# A minibinder against a Corynebacterium DUF2267 protein

The starting design is a 93-residue minibinder that lays three helices against its target, a largely helical DUF2267 domain-containing protein from Corynebacterium.

Target: MASFKEQLTGAHKDAVVADLVSLTERTVDAQSGISGKLVQGAYKAGKKVDSGLPEKAMRGLLPELASDLEPFWDEYAGGDRSGSFGEFLDARKEQVSSILLETADRQAGKVNNPTINKVYSPIRGKVAKIVEKTVPEIGDTLAKHVEG

Starting design: SEEEKEEKVEKFLKELIKLLKELKKAVKKGDMEKAIKVIAKIMKAVLKMIKILDDDDDDDDDDSVYKFLLIAYIFTYALLIDLGEKKKKKKKQ

The predicted pose of the binder on its target:
């Protein structure tokens, strides 16, 4: 049987990426108020640079995301599957967020620029918290495409 | 005030569009040094905007601010991967 990562990055990859972009867009569209205008405006501004930028980001992130979550999927799928995969991850969300952020740190380090790294450091903590809150939806989005 | 925050957001978004256009041009030309400088300007501006929205006597988590950070991170990540590859290929003459 193909692994969690193999299923997500194989024949289903385009559908998985589309679902992750859709999740992002629903999240952006649900924002309101002044902060919502900032989020929505920033998303629109990024797409103005490259209309495929959200898809590129999700496609680039997916292999690492799948790798990081595979041990959690294996534990979930090998157990009684009580609740959804998203609920399973939510119970472990600090651990999941830490692992995902370690991967993000490695990607940021590839540019090796002191100025960019200095700006990244204050943002990292905020990103970690958003990842913790987003983990259930990410898990359930991915689980739709995985058998076993 | 809320009205003052809205004006600051509007001003920031106009500047962001300008900076992203500069970034697009720099990436297209393969000008890594310029691209990195523009990214640093963008990230500094984002950080200032986060401080304005997060420090305004509101100690509760603002989901919108965190989601703005996630979107900024995603777009920066995509561009940094492209820049990282060009930086490695720039073997200098």
């Amino acid at each position: 049987m193909a692994s969690f990562k193999e299923q997500l990055t194989g024949a289903h990859k385009d559908a998985v990426v589309a679902d992750l972009v859709s999740l992002t867009e629903r999240t952006v569209d649900a924002q309101s108020g002044i902060s919502g205008k900032l989020v929505q405006g920033a998303y629109k501004a990024g797409k103005k640079v490259d209309s495929g930028l959200p898809e590129k980001a999700m496609r680039g992130l997916l292999p690492e995301l799948a790798s990081d979550l595979e041990p959690f999927w294996d534990e979930y799928a090998g157990g009684d599957r009580s609740g959804s995969f998203g609920e399973f991850l939510d119970a472990r969300k600090e651990q999941v967020s830490s692992i995902l952020l370690e991967t993000a740190d490695r990607q940021a380090g590839k540019v090796n620029n002191p100025t960019i790294n200095k700006v990244y450091s204050p943002i990292r903590g905020k990103v970690a918290k958003i990842v913790e809150k987003t983990v259930p939806e990410i898990g359930d989005t991915l689980a739709k495409h995985v058998e076993g | 005030s809320e009205e003052e925050k809205e004006e600051k957001v509007e001003k920031f978004l106009k500047e962001l569009i300008k900076l992203l256009k500069e970034l697009k041009k720099a990436v297209k030309k393969g000008d890594m040094e310029k691209a990195i400088k523009v990214i640093a300007k963008i990230m500094k501006a984002v950080l200032k905007m986060i401080k304005i929205l997060d420090d305004d006597d509101d100690d509760d988590d603002d989901d919108s601010v965190y989601k703005f950070l996630l979107i900024a991170y995603i777009f920066t990540y995509a561009l940094l991967i492209d820049l990282g590859e060009k930086k490695k290929k720039k073997k200098k003459q």

Binder helix 1 runs along the target from Ile34 to Val49, helix 2 lies mainly against the target's Asn113 to Pro122, and helix 3 reaches surfaces on both sides. Every structure and every gain or loss in binding here is computed, and none has been confirmed by measurement. Each mutant is made from the best design so far, the incumbent, and compared with it.

## The three helical faces

Would L20E+F68Y bind more weakly than the incumbent, or more strongly? More weakly, by prediction. Binder Leu20 rests on the target's Ala45 and Val49, and binder Phe68 on its Leu38, Val39 and Ala42. A charge and a hydroxyl probably suit these oily patches poorly, though the mutant has no reliable pose to show it.

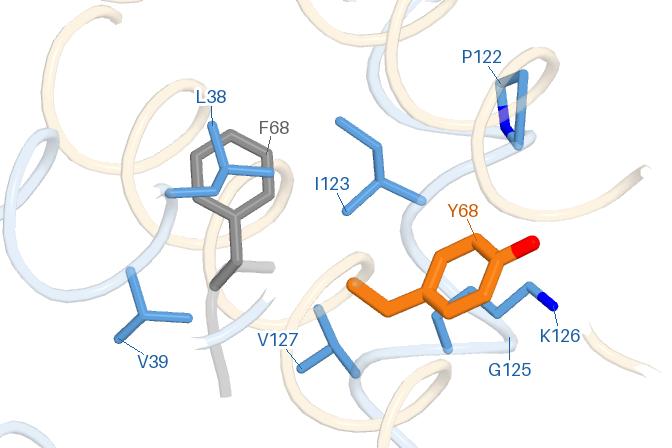
F68Y laid onto the earlier pose near target Leu38, Val39 and Ile123, with the old side chain gray, the new one orange and the target's residues blue. The close-ups each come from a single predicted structure, whose polar contacts are dashed; a bond that most other predictions lack is treated as absent in the text.

Is K5F+L47F+M49F an upgrade? No, it is a predicted downgrade. Binder Lys5, Leu47 and Met49 touch the target's Ile34, Pro122 and Leu38, respectively. Rigid rings may fit badly where flexible chains sat, but the mutant's placement is too uncertain to tell.

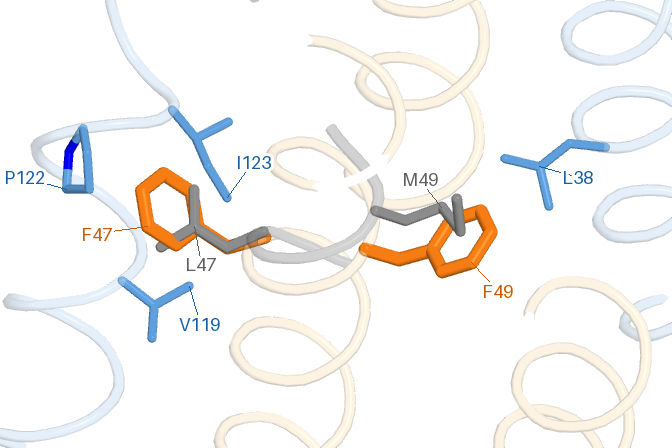
L47F and M49F with target Leu38, Val119, Pro122 and Ile123.

Is V9I+K24W+L70V deleterious to binding? Yes, it is expected to be. Binder Val9 meets target Leu38, binder Lys24 hydrogen-bonds to the backbone of target Val49, and binder Leu70 grazes target Ile130. Tryptophan may fail to replace that bond, although the new contacts cannot be read with confidence.

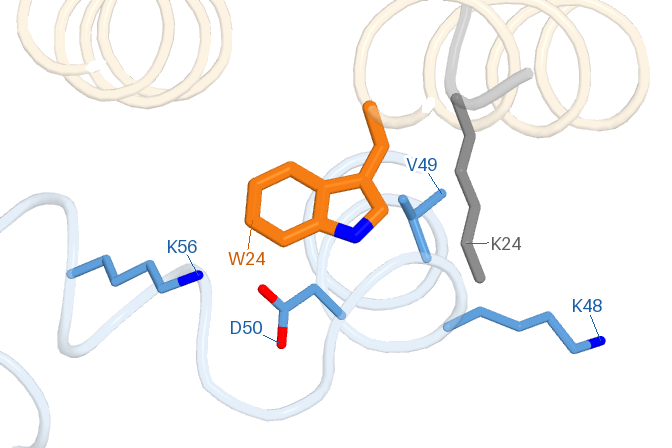
K24W near target Lys48, Val49, Asp50 and Lys56.

## Helix 3 and the side chains around it

Does K28D+Y66L+A78G weaken the interaction? No, the modelled interaction tightens greatly, and this mutant becomes the incumbent. Binder Tyr66 lay on target Lys126 and Ile130, whereas the leucine meets Lys129, Ile130 and Lys133. Binder Gly78 only brushes target Leu53 and Ala57, where alanine packed, and position 28 makes no lasting contact either way. Helix 2 gains contacts with target Val119, Ile123 and Lys126, while helix 1 loses its bond to target Val49. Smaller side chains may let the binder settle differently, but no single swap can take the credit.

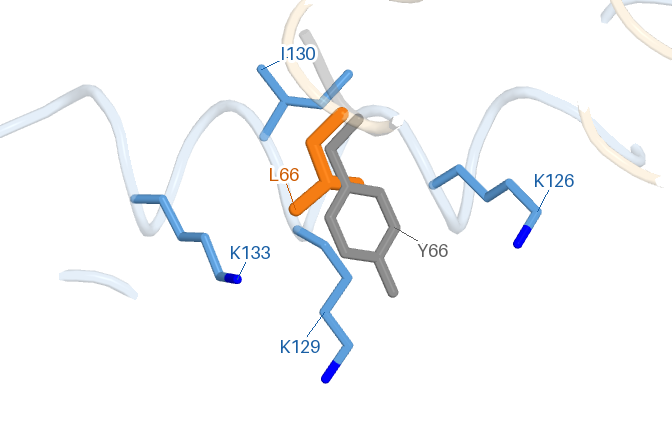
Y66L with target Lys126, Lys129, Ile130 and Lys133.

Is L13Y+V65Q+F68R a gain, a loss or a wash? A large predicted loss, with no trustworthy pose. Binder Leu13 fits against the target's small Gly41 and Ala42, where tyrosine may be too bulky, and binder Val65 skims target Ser35. Arginine at binder position 68 would bring charge to the patch around target Leu38, so both replacements of Phe68 may be too polar.

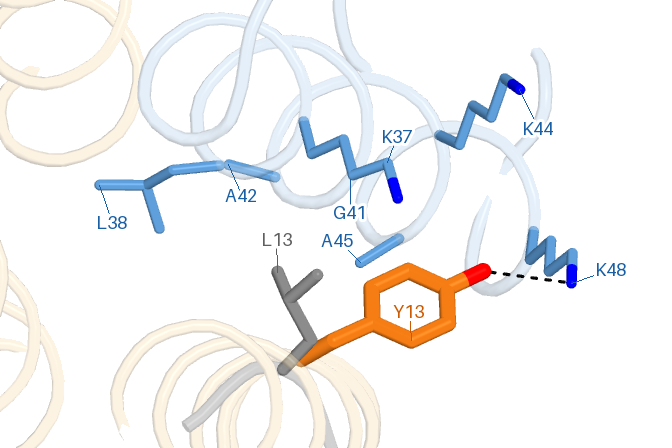
L13Y near target Leu38, Gly41, Ala42 and Ala45.

What is the verdict on L16E+L66M? Unfavourable, with weaker computed binding. Binder Leu16 covers target Ala42, and glutamate gives up that contact. Binder Met66 keeps target Ile130 but lets go of Lys129 and Lys133. Lost packing at either site could account for the result.

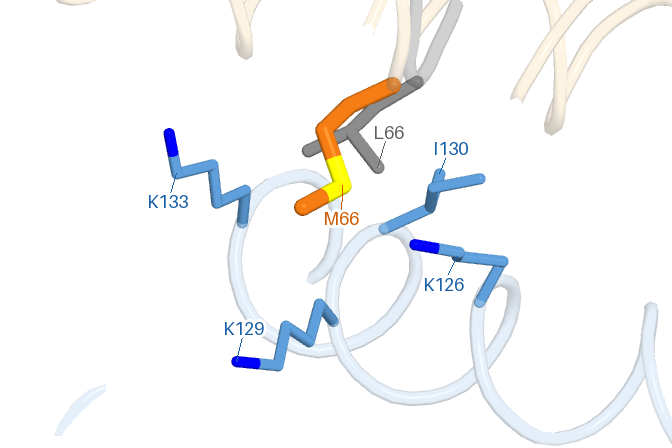
L66M with target Lys126, Lys129, Ile130 and Lys133.

Would L53V+S64D bind more strongly or more weakly? More weakly, the prediction says. Binder Val53 actually sits closer against target Ser35 and Leu38 than the leucine does. However, binder Asp64 loses the serine's hydrogen bond to target Gln31 and its contact with Ser35, which is plausibly the greater cost.

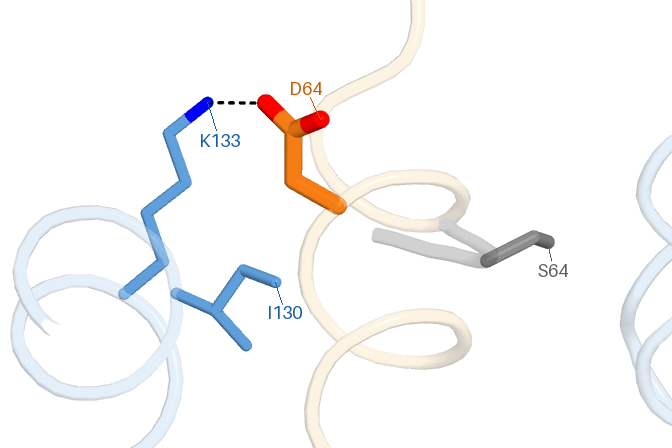
S64D near target Ile130 and Lys133, with the old binder laid onto the new pose.

Is E2K+L53K an upgrade? No, it is modelled as a downgrade. At binder position 2, packing on target Ile34 fades to a graze, and binder Lys53 drops the leucine's light touch on target Ile34, Ser35 and Leu38. Lysines probably offer little to this largely nonpolar corner.

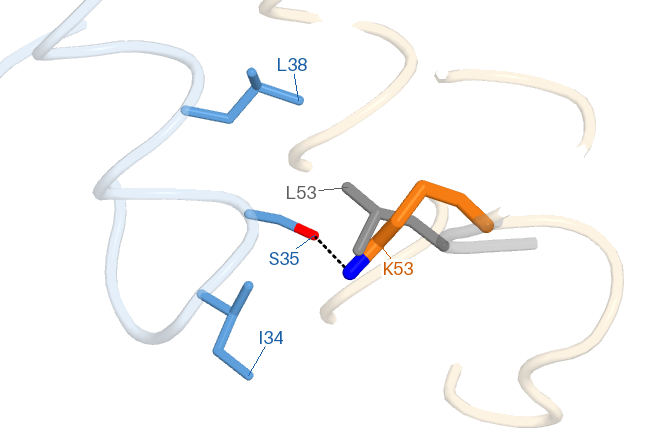
L53K beside target Ile34, Ser35 and Leu38.

Is L70Q+F75W deleterious? Yes, according to the prediction. Binder Gln70 still meets target Ile130, but brings a polar amide to a hydrocarbon side chain. Binder Trp75 keeps the phenylalanine's contacts with target Tyr43, Gly46 and Leu53, trading Pro54 for Ala42. The contacts change too little to explain the decline clearly.

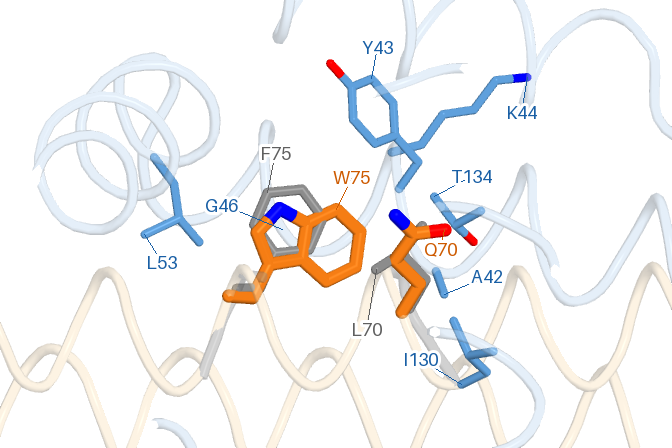
F75W and L70Q with target Ala42, Tyr43, Gly46, Leu53 and Ile130.

## The C-terminal stretch of helix 3 and the interface edges

Does I39V+D82N weaken the interaction? No, predicted binding is essentially unaffected, and the incumbent stays. Binder Val39 touches target Ile116 as isoleucine does. Binder Asn82 gives up a salt bridge to target Lys56 but also removes a like charge near target Asp50, so those effects may cancel.

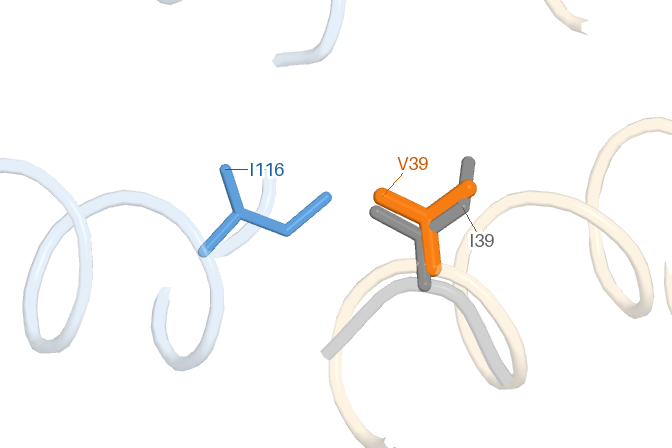
I39V beside target Ile116.

Is D61S+Y73H a gain, a loss or a wash? A computed wash, so neither swap is kept. In the binder's loop, Ser61 grazes target Ser35, where aspartate made no lasting contact. Binder position 73 exchanges faint contact with target Leu61 and Ala104 for faint contact with Ile123 and Val127. Little seems to be at stake in such light touches.

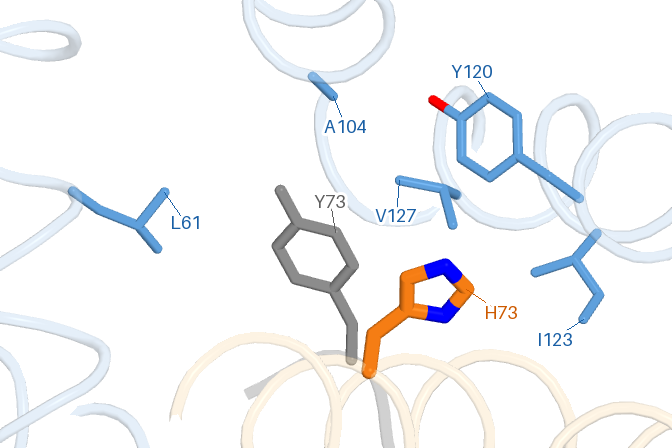
Y73H among target Leu61, Ala104, Tyr120, Ile123 and Val127.

What is the verdict on I74F+D82Y? Favourable: predicted binding improves, and both swaps carry forward. Binder Ile74 packed on target Ala57 and Met58, and binder Asp82 paired with target Lys56, yet neither new ring holds a steady contact. The pose shifts, bringing binder Val9, Lys44 and Lys67 onto target Ile34, Thr115 and Ile130, respectively. The swapped residues' own contacts do not explain the gain.

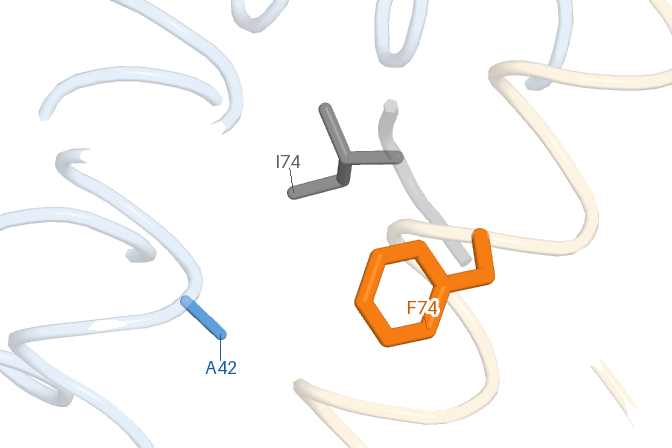
I74F near target Ala42, with the old binder laid onto the new pose.

Would K51N+K67T+Y77L bind more weakly or more strongly? More strongly, by prediction, making it the new incumbent. Binder Tyr77 had no stable partner, whereas leucine nestles against target Leu61, Ala104 and Gln107. Binder position 67 moves from target Ile130 to Gln31, and position 51 stays clear of the target. Binder Lys24 also forms a salt bridge with target Asp50. The leucine's nonpolar fit is an attractive explanation, though it is never tested alone.

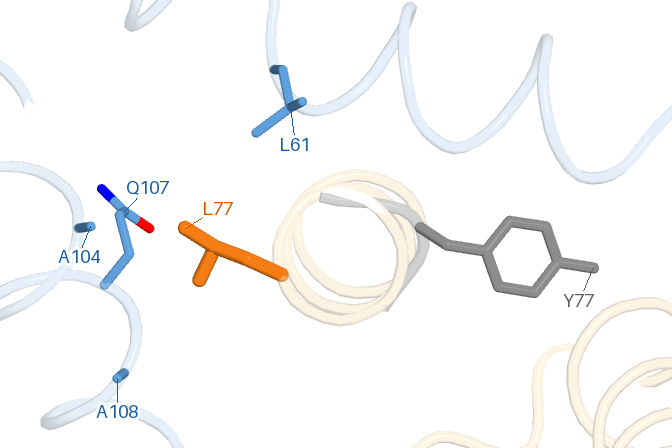
Y77L with target Leu61, Ala104, Gln107 and Ala108, the old binder laid onto the new pose.

Is V65I+F74D+L80Y an upgrade? No, it is a steep predicted downgrade. In the incumbent, binder Phe74 now lies against target Leu61 and Val131. Aspartate keeps only Leu61 and probably pays heavily for putting charge among these nonpolar side chains. Binder positions 65 and 80 still graze target Ser35 and pack on target Val111, respectively, while the salt bridge to target Asp50 disappears.

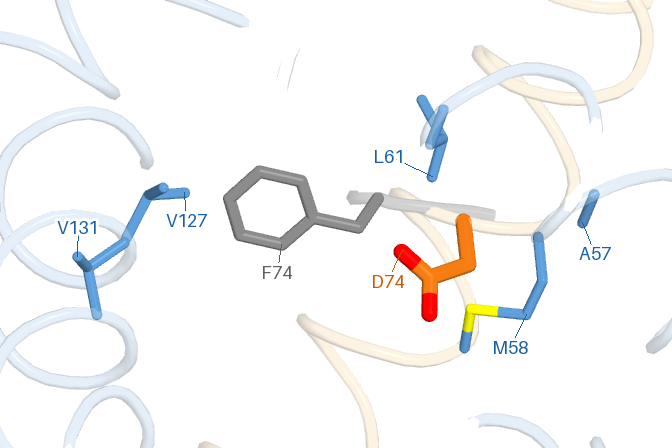
F74D among target Ala57, Met58, Leu61, Val127 and Val131.

Is N51E+F74M+G78Y deleterious? Yes, severely so in the model. Binder Met74 loses the ring's contacts with target Leu61 and Val131, and position 51 remains out of contact. Binder Gly78 skims target Lys56, Ala57, Gly60 and Leu61, whereas the tyrosine meets Leu53 instead. A large ring may hold helix 3 away from that surface, consistent with the earlier gain that included A78G.

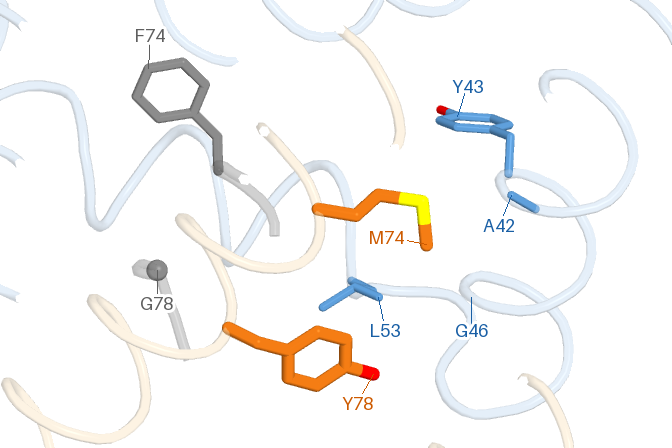
F74M and G78Y near target Ala42, Tyr43, Gly46 and Leu53, with the old binder laid onto the new pose.

Does V27M+G84Q weaken the interaction? No, it is predicted to tighten, and this mutant takes over. Binder Met27 rests on target Leu53 as valine did, and binder Gln84 brushes target Lys110 and Val111, which glycine did not reach. Binder Asp63, Leu70 and Leu80 gain packing on target Ile130, Val127 and Ile116, respectively, although the salt bridge to target Asp50 goes. Glutamine favors a helix more than glycine does and may steady helix 3, but the swaps are not tested apart.

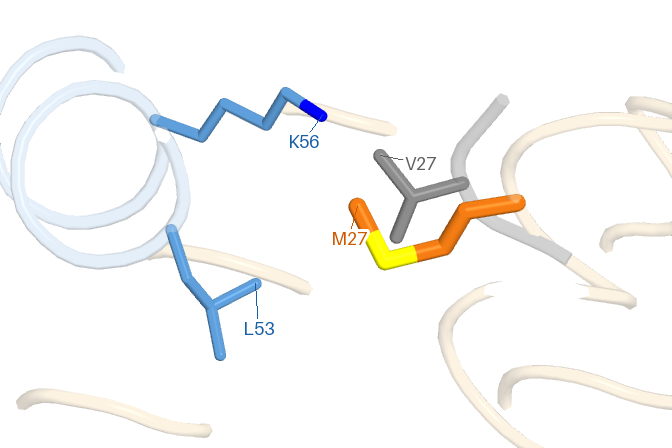
V27M with target Leu53 and Lys56.

Is F12Y+L79I a gain, a loss or a wash? A predicted loss. Binder Tyr12 gives up the phenylalanine's contact with target Leu38, and binder Ile79 keeps target Lys56 and Ala57 but loses Leu53. Helix 1 also loses contacts with target Lys37, Ala42 and Ala45. Even an added hydroxyl or a relocated branch may be enough to disturb this packing.

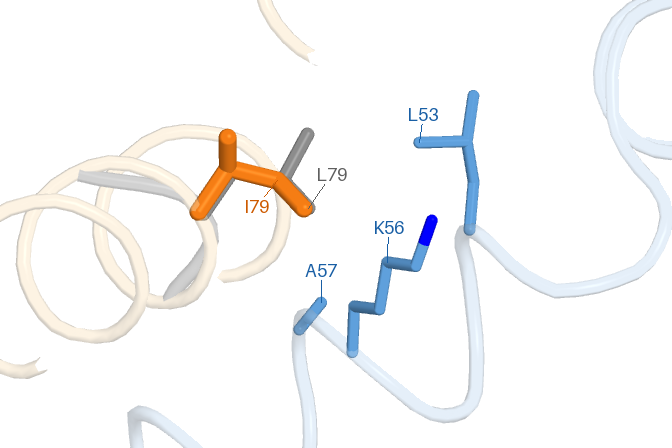
L79I with target Leu53, Lys56 and Ala57.

## The whole interface

The best design carries V27M+K28D+K51N+Y66L+K67T+I74F+Y77L+A78G+D82Y+G84Q. It has a confidently modelled interface and is predicted to bind far better than the start.

Final design: SEEEKEEKVEKFLKELIKLLKELKKAMDKGDMEKAIKVIAKIMKAVLKMINILDDDDDDDDDDSVLTFLLIAYFFTLGLLIYLQEKKKKKKKQ

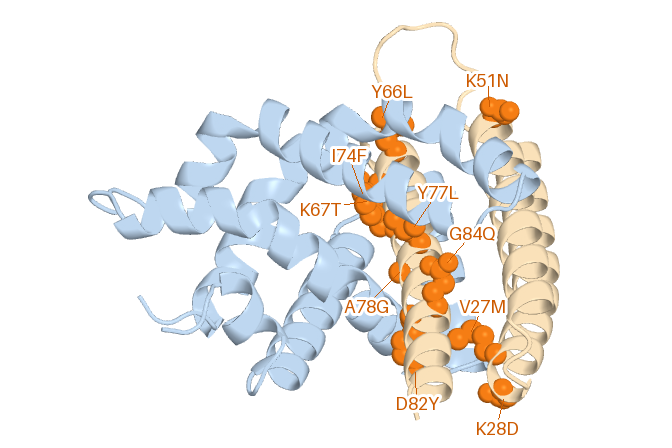
The final complex, with the target pale blue, the binder pale orange and side chains that differ from the start as orange spheres.

The predictions favor a broad nonpolar surface, with the caution that every swap is tested in company. On the binder, Phe12, Leu13, Leu16, Leu20 and Phe68 cover the target from Leu38 to Val49, while Met43 and Leu47 meet target Val119. Helix 3 carries much of the rest, with leucines at 66 and 70 against target Ile130, Phe74 and Leu77 against target Leu61, and Phe75 and Leu79 against target Leu53. Tiny glycine is favored at binder position 78.

Polar groups appear most useful where they have a partner: binder Glu6 with target Lys37, binder Asp63 with target Lys133, binder Ser64 with target Gln31, and binder Thr76 with target Tyr120. The predictions argue against charge at binder positions 16, 20, 68 and 74, added hydroxyls at 12 and 68, and larger rings at 13, 75 and 78.